The target was a DUF721 domain-containing protein from Luteibaculum oceani. Its binding site was mostly helical, with a stretch of aliphatic and tyrosine side chains lying next to an acidic patch.

Target sequence: MLFTLSIKRQNSEPLGAVIKRLLKAYRLNDKYYKVAIEEEWKQLMGPLITKHTESIYYKEGKLVIKLSSAVLRQELSFGKEKIMRSINKALGEPIIKTVELR

The starting design was an 85-residue minibinder: MRLRRAFRSLLRRYIGRNSGRYFRNSEDLNEFFRDLLELLEEYPREGRADRDEVEDFILDLAIFYRRQKRSIRRLEAREFLSEDD

Here is the predicted structure of the unmutated complex.
């Protein structure tokens, strides 16, 4: 599998496409995007909000973010769609379909 | 030879050459990955890691690639702004 999909790469095939095929072949998409979303969340929100972020869950388009501050949770709930669009734009793909703050 | 050891050995040749933790441009990154994929093709089947180790390596590789592309994009944006000044 690995030798067939990734190592017999054609000269014109972009490396990004090879990596995406590997992630799909090993069913690693959700794990990969969880890490990618965590990194974009940190960059987008800054250190204060990141400090109050208890956990991030991602599976099949659903993003759930657990926050330790009720005030932050309420304030960020007004911007859920902007958060989703900003992270999707940073990832280059619309992989987040819904955002839930808990 | 373990996949992670092969990766680190190849990366050391590129990091020593570039003096940094991150690649400075897409050409160097693509060259590194082409070399890595060629090295992995030579990796013996009978010496392969178990499935969990292969999955972790592929995940780390994908994350590494993403971080490098992001770093390069930021460097290119800074160079553009400097030229305007």
């Amino acid at each position: 599998m690995l030798f067939t999909l990734s190592i017999k790469r054609q000269n014109s095939e972009p490396l990004g496409a090879v990596i995406k095929r590997l992630l799909k072949a090993y069913r690693l998409n959700d794990k990969y995007y969880k890490v990618a979303i965590e990194e974009e969340w940190k960059q987008l929100m800054g250190p204060l909000i990141t400090k109050h972020t208890e956990s991030i869950y991602y599976k099949e388009g659903k993003l759930v973010i657990k926050l330790s501050s009720a005030v932050l949770r309420q304030e960020l709930s007004f911007g859920k769609e902007k958060i989703m669009r900003s992270i999707n734009k940073a990832l280059g793909e619309p992989i987040i379909k819904t955002v839930e703050l808990r | 030879m373990r996949l992670r050891r092969a990766f680190r050995s190849l990366l050391r040749r590129y990091i020593g050459r570039n003096s940094g933790r991150y690649f400075r441009n897409s050409e160097d990154l693509n060259e590194f990955f082409r070399d890595l994929l060629e090295l992995l093709e030579e990796y013996p089947r009978e010496g392969r890691a178990d499935r969990d180790e292969v999955e972790d390596f592929i995940l780390d590789l994908a994350i590494f690639y993403r971080r490098q592309k992001r770093s390069i994009r930021r460097l290119e944006a800074r160079e553009f702004l400097s030229e305007d000044d």

All structures and binding changes described here were predicted computationally, and none was confirmed by measurement.

At the start, the binder's second helix lay against target Phe3, Ile7, Leu15 and Ile19. Its third helix covered the hydrophobic stretch from target Leu15 to Val35 and offered arginines to target Glu39 and Glu40. Each variant made two substitutions in the incumbent, the best binder so far, and was compared with it.

With R45K and A62L introduced, predicted affinity held about steady, and the starting design remained the incumbent. Binder residue 45 moved from target Phe3 to Tyr26, while Leu62 kept alanine's contacts with target Leu23 and Tyr32 and also reached Ile19. The pose shifted, giving binder Glu41 a salt bridge to target Arg21 but costing binder Arg66 its bridge to target Glu39. Gains and losses may have cancelled.

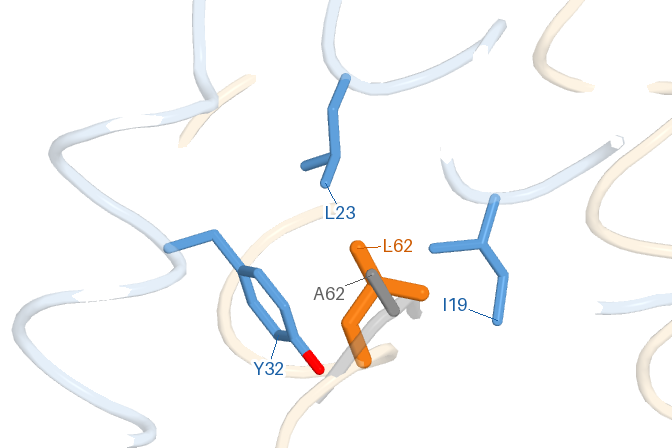
A62L is shown with target Ile19, Leu23 and Tyr32, the old side chain in gray, the new in orange and target residues in blue. In every panel, a dashed line is a polar contact in that particular model; the discussion ignores those that don't recur across predictions.

The L40W and R67Y variant was predicted to perform worse against the target than the incumbent. Binder Leu40 had rested on target Ile7, whereas tryptophan only grazed Leu22 and Tyr26. Binder Arg67 had formed a salt bridge with target Glu39, which neutral tyrosine could not replace. Both rings apparently gave up a useful interaction without finding a surface to lie on.

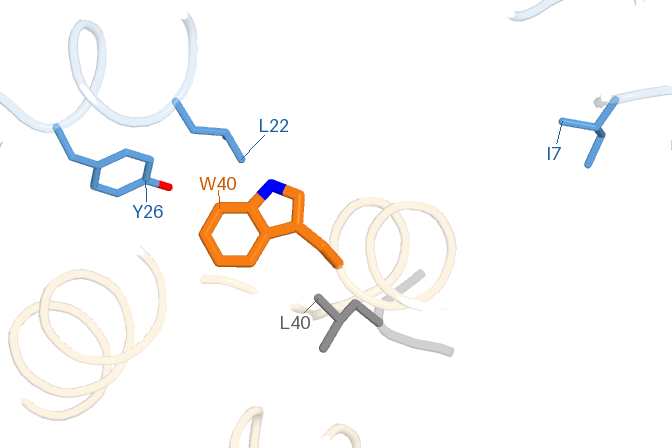
L40W is shown with target Ile7, Leu22 and Tyr26.

In the computations, L59Y with R67K was predicted to weaken binding greatly. Binder Tyr59 met the same target residues as leucine had, Lys31 and Tyr32. Binder Lys67 kept the positive charge but lost the bridge to target Glu39, perhaps because lysine has less reach than arginine. The contacts alone did not explain so large a drop.

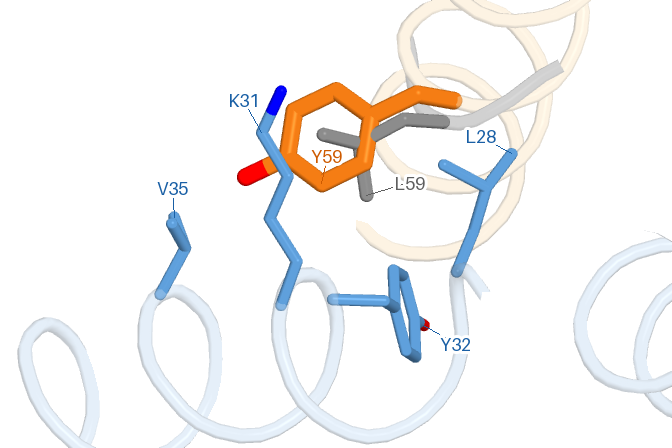
L59Y is shown with target Leu28, Lys31, Tyr32 and Val35.

Taken as a pair, R48E and I63E were expected to bind the target far less tightly than the incumbent. Binder residue 48 sat in a loop, without lasting target contact in either form. Binder Ile63, however, had packed against target Tyr32 and Val35. Glutamate gave up that packing and put a negative charge near target Glu39, making I63E the likelier cause.

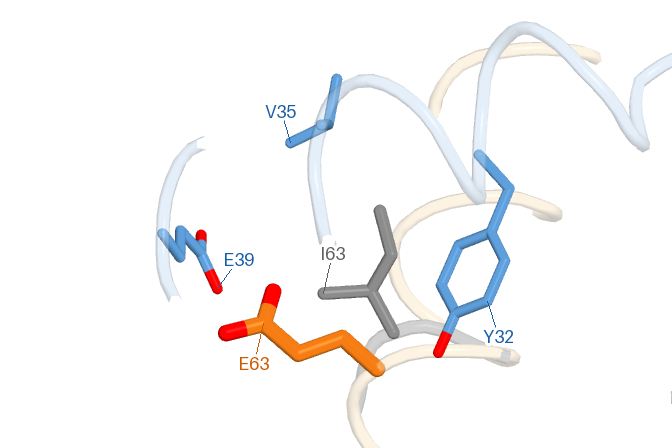
I63E is shown with target Tyr32, Val35 and Glu39.

Should R45E and R66F be adopted, the prediction ran, the target would be held more tightly, and this variant became the incumbent. Binder Arg66 had bridged to target Glu39 and Glu40, whereas phenylalanine settled against target Gly16, Ile19, Lys20 and Tyr32. Binder residue 45 let go of target Phe3, which binder Ile58 picked up, and binder Leu37 gained target Val18. The added nonpolar packing plausibly outweighed the lost salt bridges, though neither substitution was tested alone.

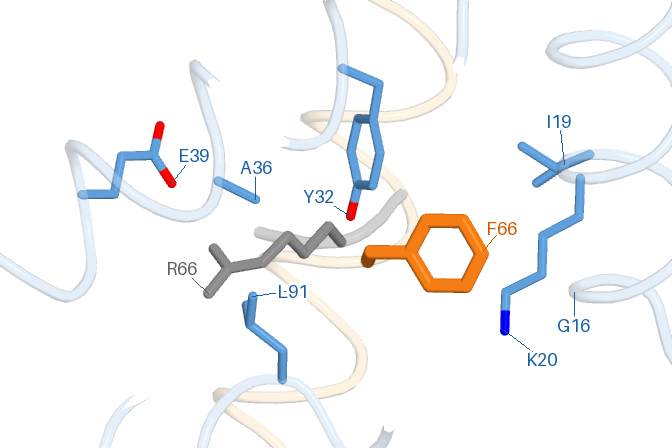
R66F is shown with target Gly16, Ile19, Lys20, Tyr32, Ala36, Glu39 and Leu91.

With E55W and F66M introduced, modelled affinity fell sharply. Binder residue 55 exchanged target Leu28 for Tyr26. Binder Met66 touched target Tyr32 and Ala36 but lost the ring's contacts with Gly16, Ile19 and Lys20, and binder Ile58 came off target Leu22. Flexible methionine may have been a poor replacement for a flat ring, or the bulky tryptophan may have disturbed its neighbours.

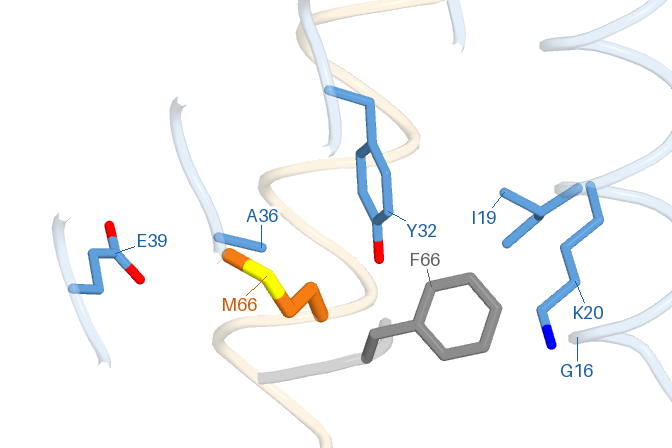
F66M is shown with target Gly16, Ile19, Lys20, Tyr32, Ala36 and Glu39.

Against the target, the L37Q and E41D variant was computed to perform worse than the incumbent. In the second helix, binder Leu37 had contacted target Ile7 and Val18, and binder Glu41 had contacted target Ile7 and Lys8. Polar glutamine only brushed the target, and the shorter aspartate made no lasting contact. The pose shifted, and the new contacts it brought apparently did not compensate.

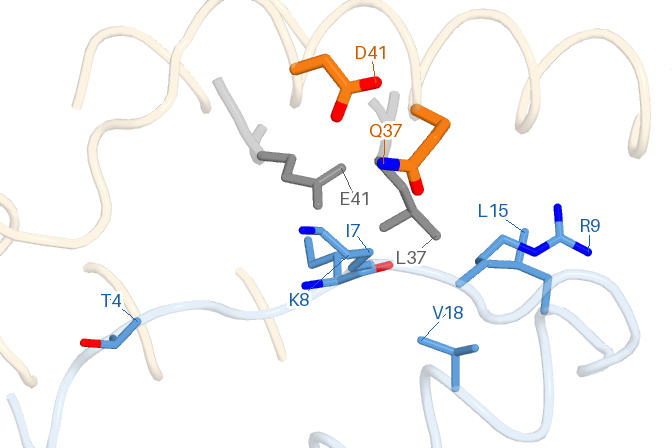
L37Q and E41D are shown with target Thr4, Ile7, Lys8, Arg9, Leu15 and Val18.

Y65P with R67F was predicted to weaken binding severely, and the binder could not be placed reliably on the target. Binder Tyr65 had covered target Leu15, Gly16 and Ile19 and hydrogen-bonded to the Gly16 backbone, while binder Arg67 had paired with target Glu39. Proline lacks the backbone amide hydrogen that a helix relies on, so it probably distorted the third helix, and phenylalanine offered no charge for the salt bridge.

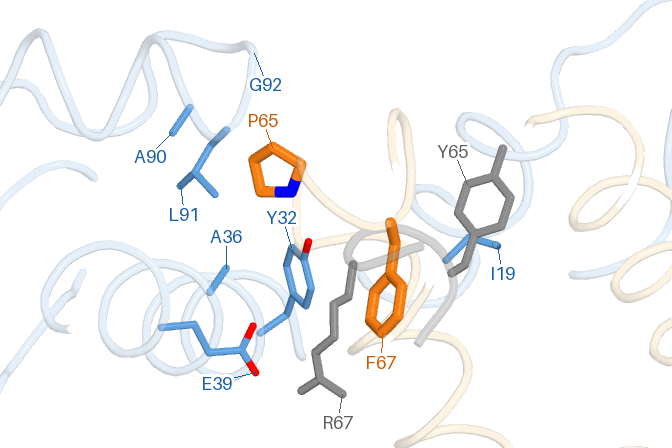
Y65P and R67F are laid onto the earlier design's pose, with target Ile19, Tyr32, Ala36, Glu39, Ala90, Leu91 and Gly92.

As modelled, the L40V and R51H variant seemed likely to bind less tightly than the incumbent. Binder His51 preserved arginine's packing against target Tyr26. Binder Leu40 by now rested on target Phe3, and valine, one carbon shorter, lost that contact. Reduced reach was a reasonable explanation, although binder Leu37 also slipped off target Val18.

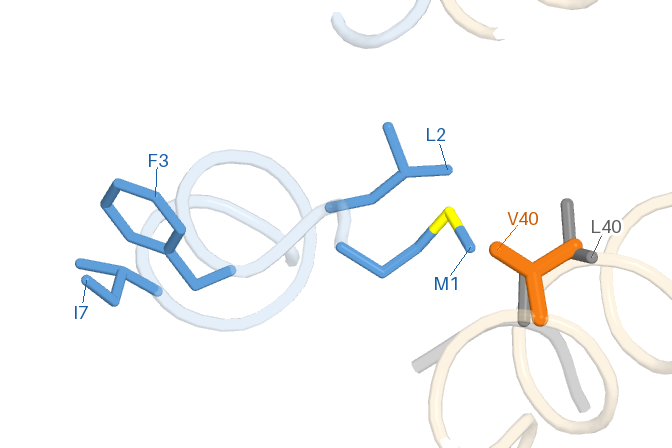
L40V is shown with target Met1, Leu2, Phe3 and Ile7.

Were P44E and E55A adopted, the target was expected to be held more tightly, and both were carried forward. Binder Pro44 had made no lasting contact, whereas glutamate lay against target Phe3. Binder residue 55, trimmed to alanine, moved from target Leu28 to Tyr26. Besides adding a contact, replacing proline may have steadied the second helix, and alanine also suits a helix, so either substitution could have helped.

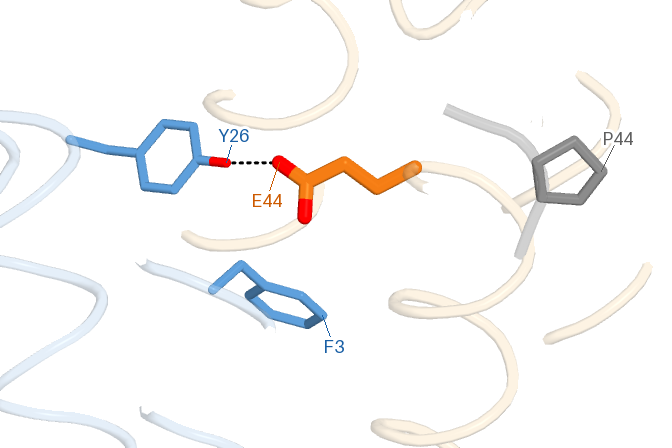
P44E is shown with target Phe3 and Tyr26, the old binder laid onto the new pose.

With R34H and L37S introduced, computed affinity stayed about level, and neither was kept. Binder Arg34 had only skimmed target Asn11, while histidine packed against and hydrogen-bonded to target Arg9. Binder residue 37 traded target Ile7 for Leu5, and binder Asn30 lost target Leu15. The tolerance of serine suggested that position 37 did not strictly need a hydrophobic side chain.

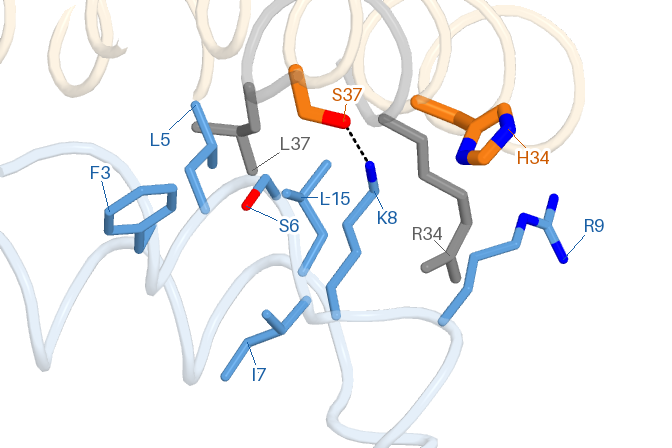
L37S and R34H are shown with target Phe3, Leu5, Ser6, Ile7, Lys8, Arg9 and Leu15.

The R2S and F33M variant was predicted to perform better than the incumbent and replaced it. Binder residue 2, in a loop, had no lasting target contact before or after. Binder Phe33 had touched target Leu15 and Ile19, and methionine kept only Leu15. However, binder Leu61 now met target Ile19, and binder Arg34 gained packing on target Leu15 and a hydrogen bond to the backbone of target Glu13. The more pliable side chain may have let its neighbours settle closer, though a contribution from R2S could not be excluded.

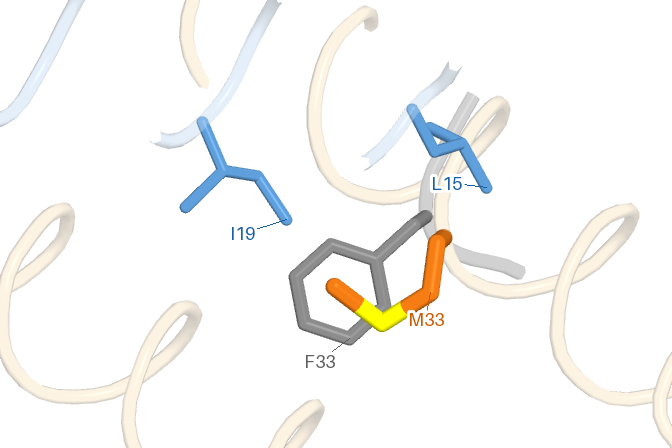
F33M is shown with target Leu15 and Ile19.

L37M with L40I was predicted to leave binding essentially unchanged, so the incumbent stayed. Binder Leu37 had been in only glancing contact, whereas methionine packed against target Phe3, Leu15, Val18 and Ile19. Binder Ile40 held target Phe3 as leucine had. Meanwhile, binder Arg34 lost its hydrogen bond to target Glu13 and binder Leu61 left target Ile19, which may have offset the new packing.

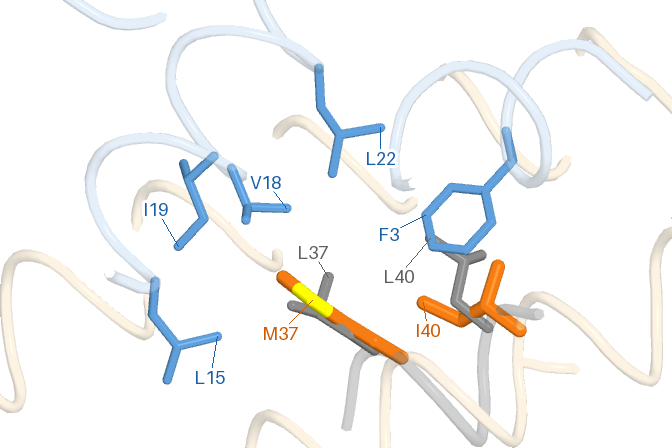
L37M and L40I are shown with target Phe3, Leu15, Val18, Ile19 and Leu22.

Taken as a whole, the I58M and F66Y variant was expected to bind less tightly than the incumbent. Binder Ile58 had sat among target Leu22, Tyr26 and Leu28, and methionine lost Tyr26. Binder Phe66 by this stage lay against target Tyr32, Ala36, Glu40 and Leu91. Tyrosine kept these contacts, added target Glu39 and hydrogen-bonded to Glu40. That bond may not have repaid the cost of taking polar groups out of water, or the loss at position 58 may have dominated.

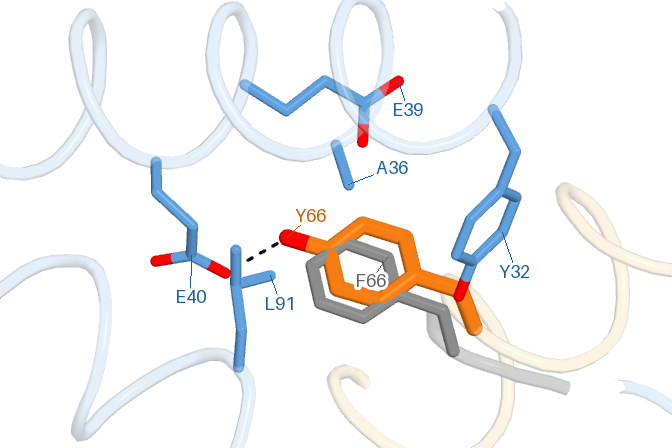
F66Y is shown with target Tyr32, Ala36, Glu39, Glu40 and Leu91.

Adopting L40G and F66V would, by prediction, leave the target held more weakly. Binder Gly40 scarcely reached target Phe3, where leucine had packed, and binder Val66 retained only a slight touch on target Tyr32 out of the surface the ring had covered. Both substitutions removed nonpolar bulk, which probably explained the decline, and glycine may also have loosened the helix.

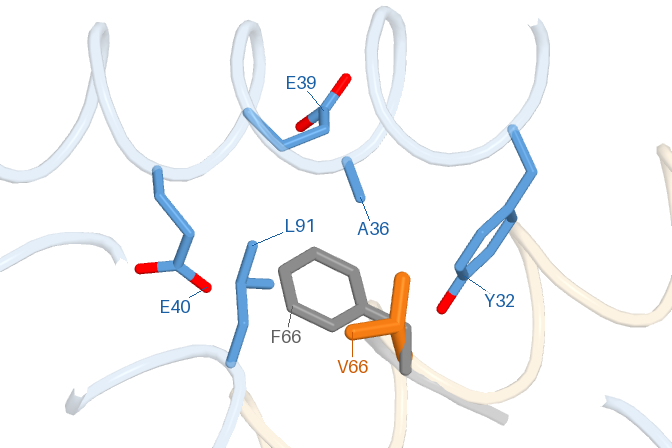
F66V is shown with target Tyr32, Ala36, Glu39, Glu40 and Leu91.

With I58W and I63L introduced, predicted affinity fell steeply. Binder Leu63 kept isoleucine's partners, target Tyr32 and Val35. Binder Trp58 kept target Leu22 but abandoned Tyr26 and Leu28 for Phe3 and Ile19. Binder Val54 also lost target Tyr26, and binder Arg34 lost target Glu13 and Leu15. An oversized ring disturbing the interface seemed the likelier cause, though the changed branching at position 63 could have mattered too.

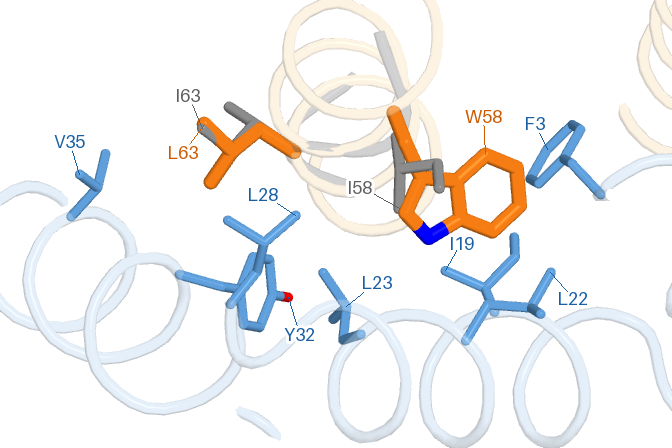
I58W and I63L are shown with target Phe3, Ile19, Leu22, Leu23, Leu28, Tyr32 and Val35.

The best design overall carried R2S, F33M, P44E, R45E, E55A and R66F. It was predicted to bind far better than the starting design, and its interface was modelled with confidence.

Final sequence: MSLRRAFRSLLRRYIGRNSGRYFRNSEDLNEFMRDLLELLEEYEEEGRADRDEVADFILDLAIFYFRQKRSIRRLEAREFLSEDD

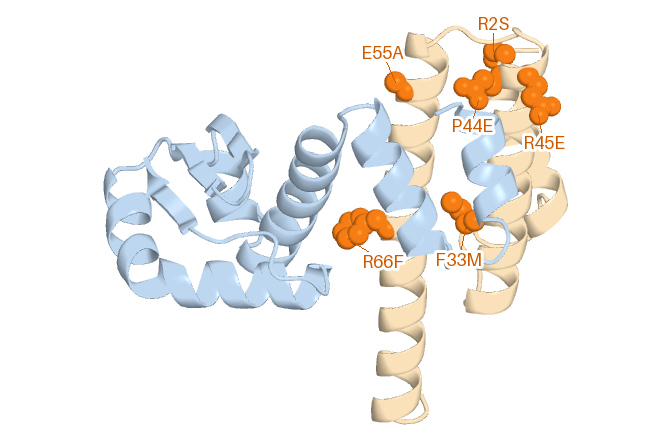
The final complex is shown with the target in pale blue, the binder in pale orange and side chains that differ from the start as orange spheres.

The predictions favored a binder whose third helix laid a closely fitted hydrophobic face on the target. Binder Ile58 sat against target Leu22, Tyr26 and Leu28, while binder Leu59, Ala62, Ile63 and Phe66 surrounded target Tyr32. Binder Leu61 and Tyr65 covered target Ile19. Aliphatic side chains were favored at binder positions 58, 59 and 63, and a plain aromatic ring at 66. Beyond them, binder Arg67 supplied positive charge to target Glu39, and binder Arg70 to target Glu39 and Glu40.

On the second helix, the predictions favored methionine at position 33 against target Leu15, and leucine or isoleucine at 40 against target Phe3. Polar contacts completed the final interface: binder Arg34 bonded to the target backbone, binder Glu41 paired with target Lys8, and binder Glu44 hydrogen-bonded to target Thr4 and Tyr26.

Because substitutions came in pairs, each single-position preference remained an inference. With that caution, the predictions argued against proline in the binder's contacting helices, negative charge at 63, and replacing Arg67 or Phe66. They also disfavored bulky rings at 40, 55, 58 or 59, and side chains too short to reach the target at 40 or 41.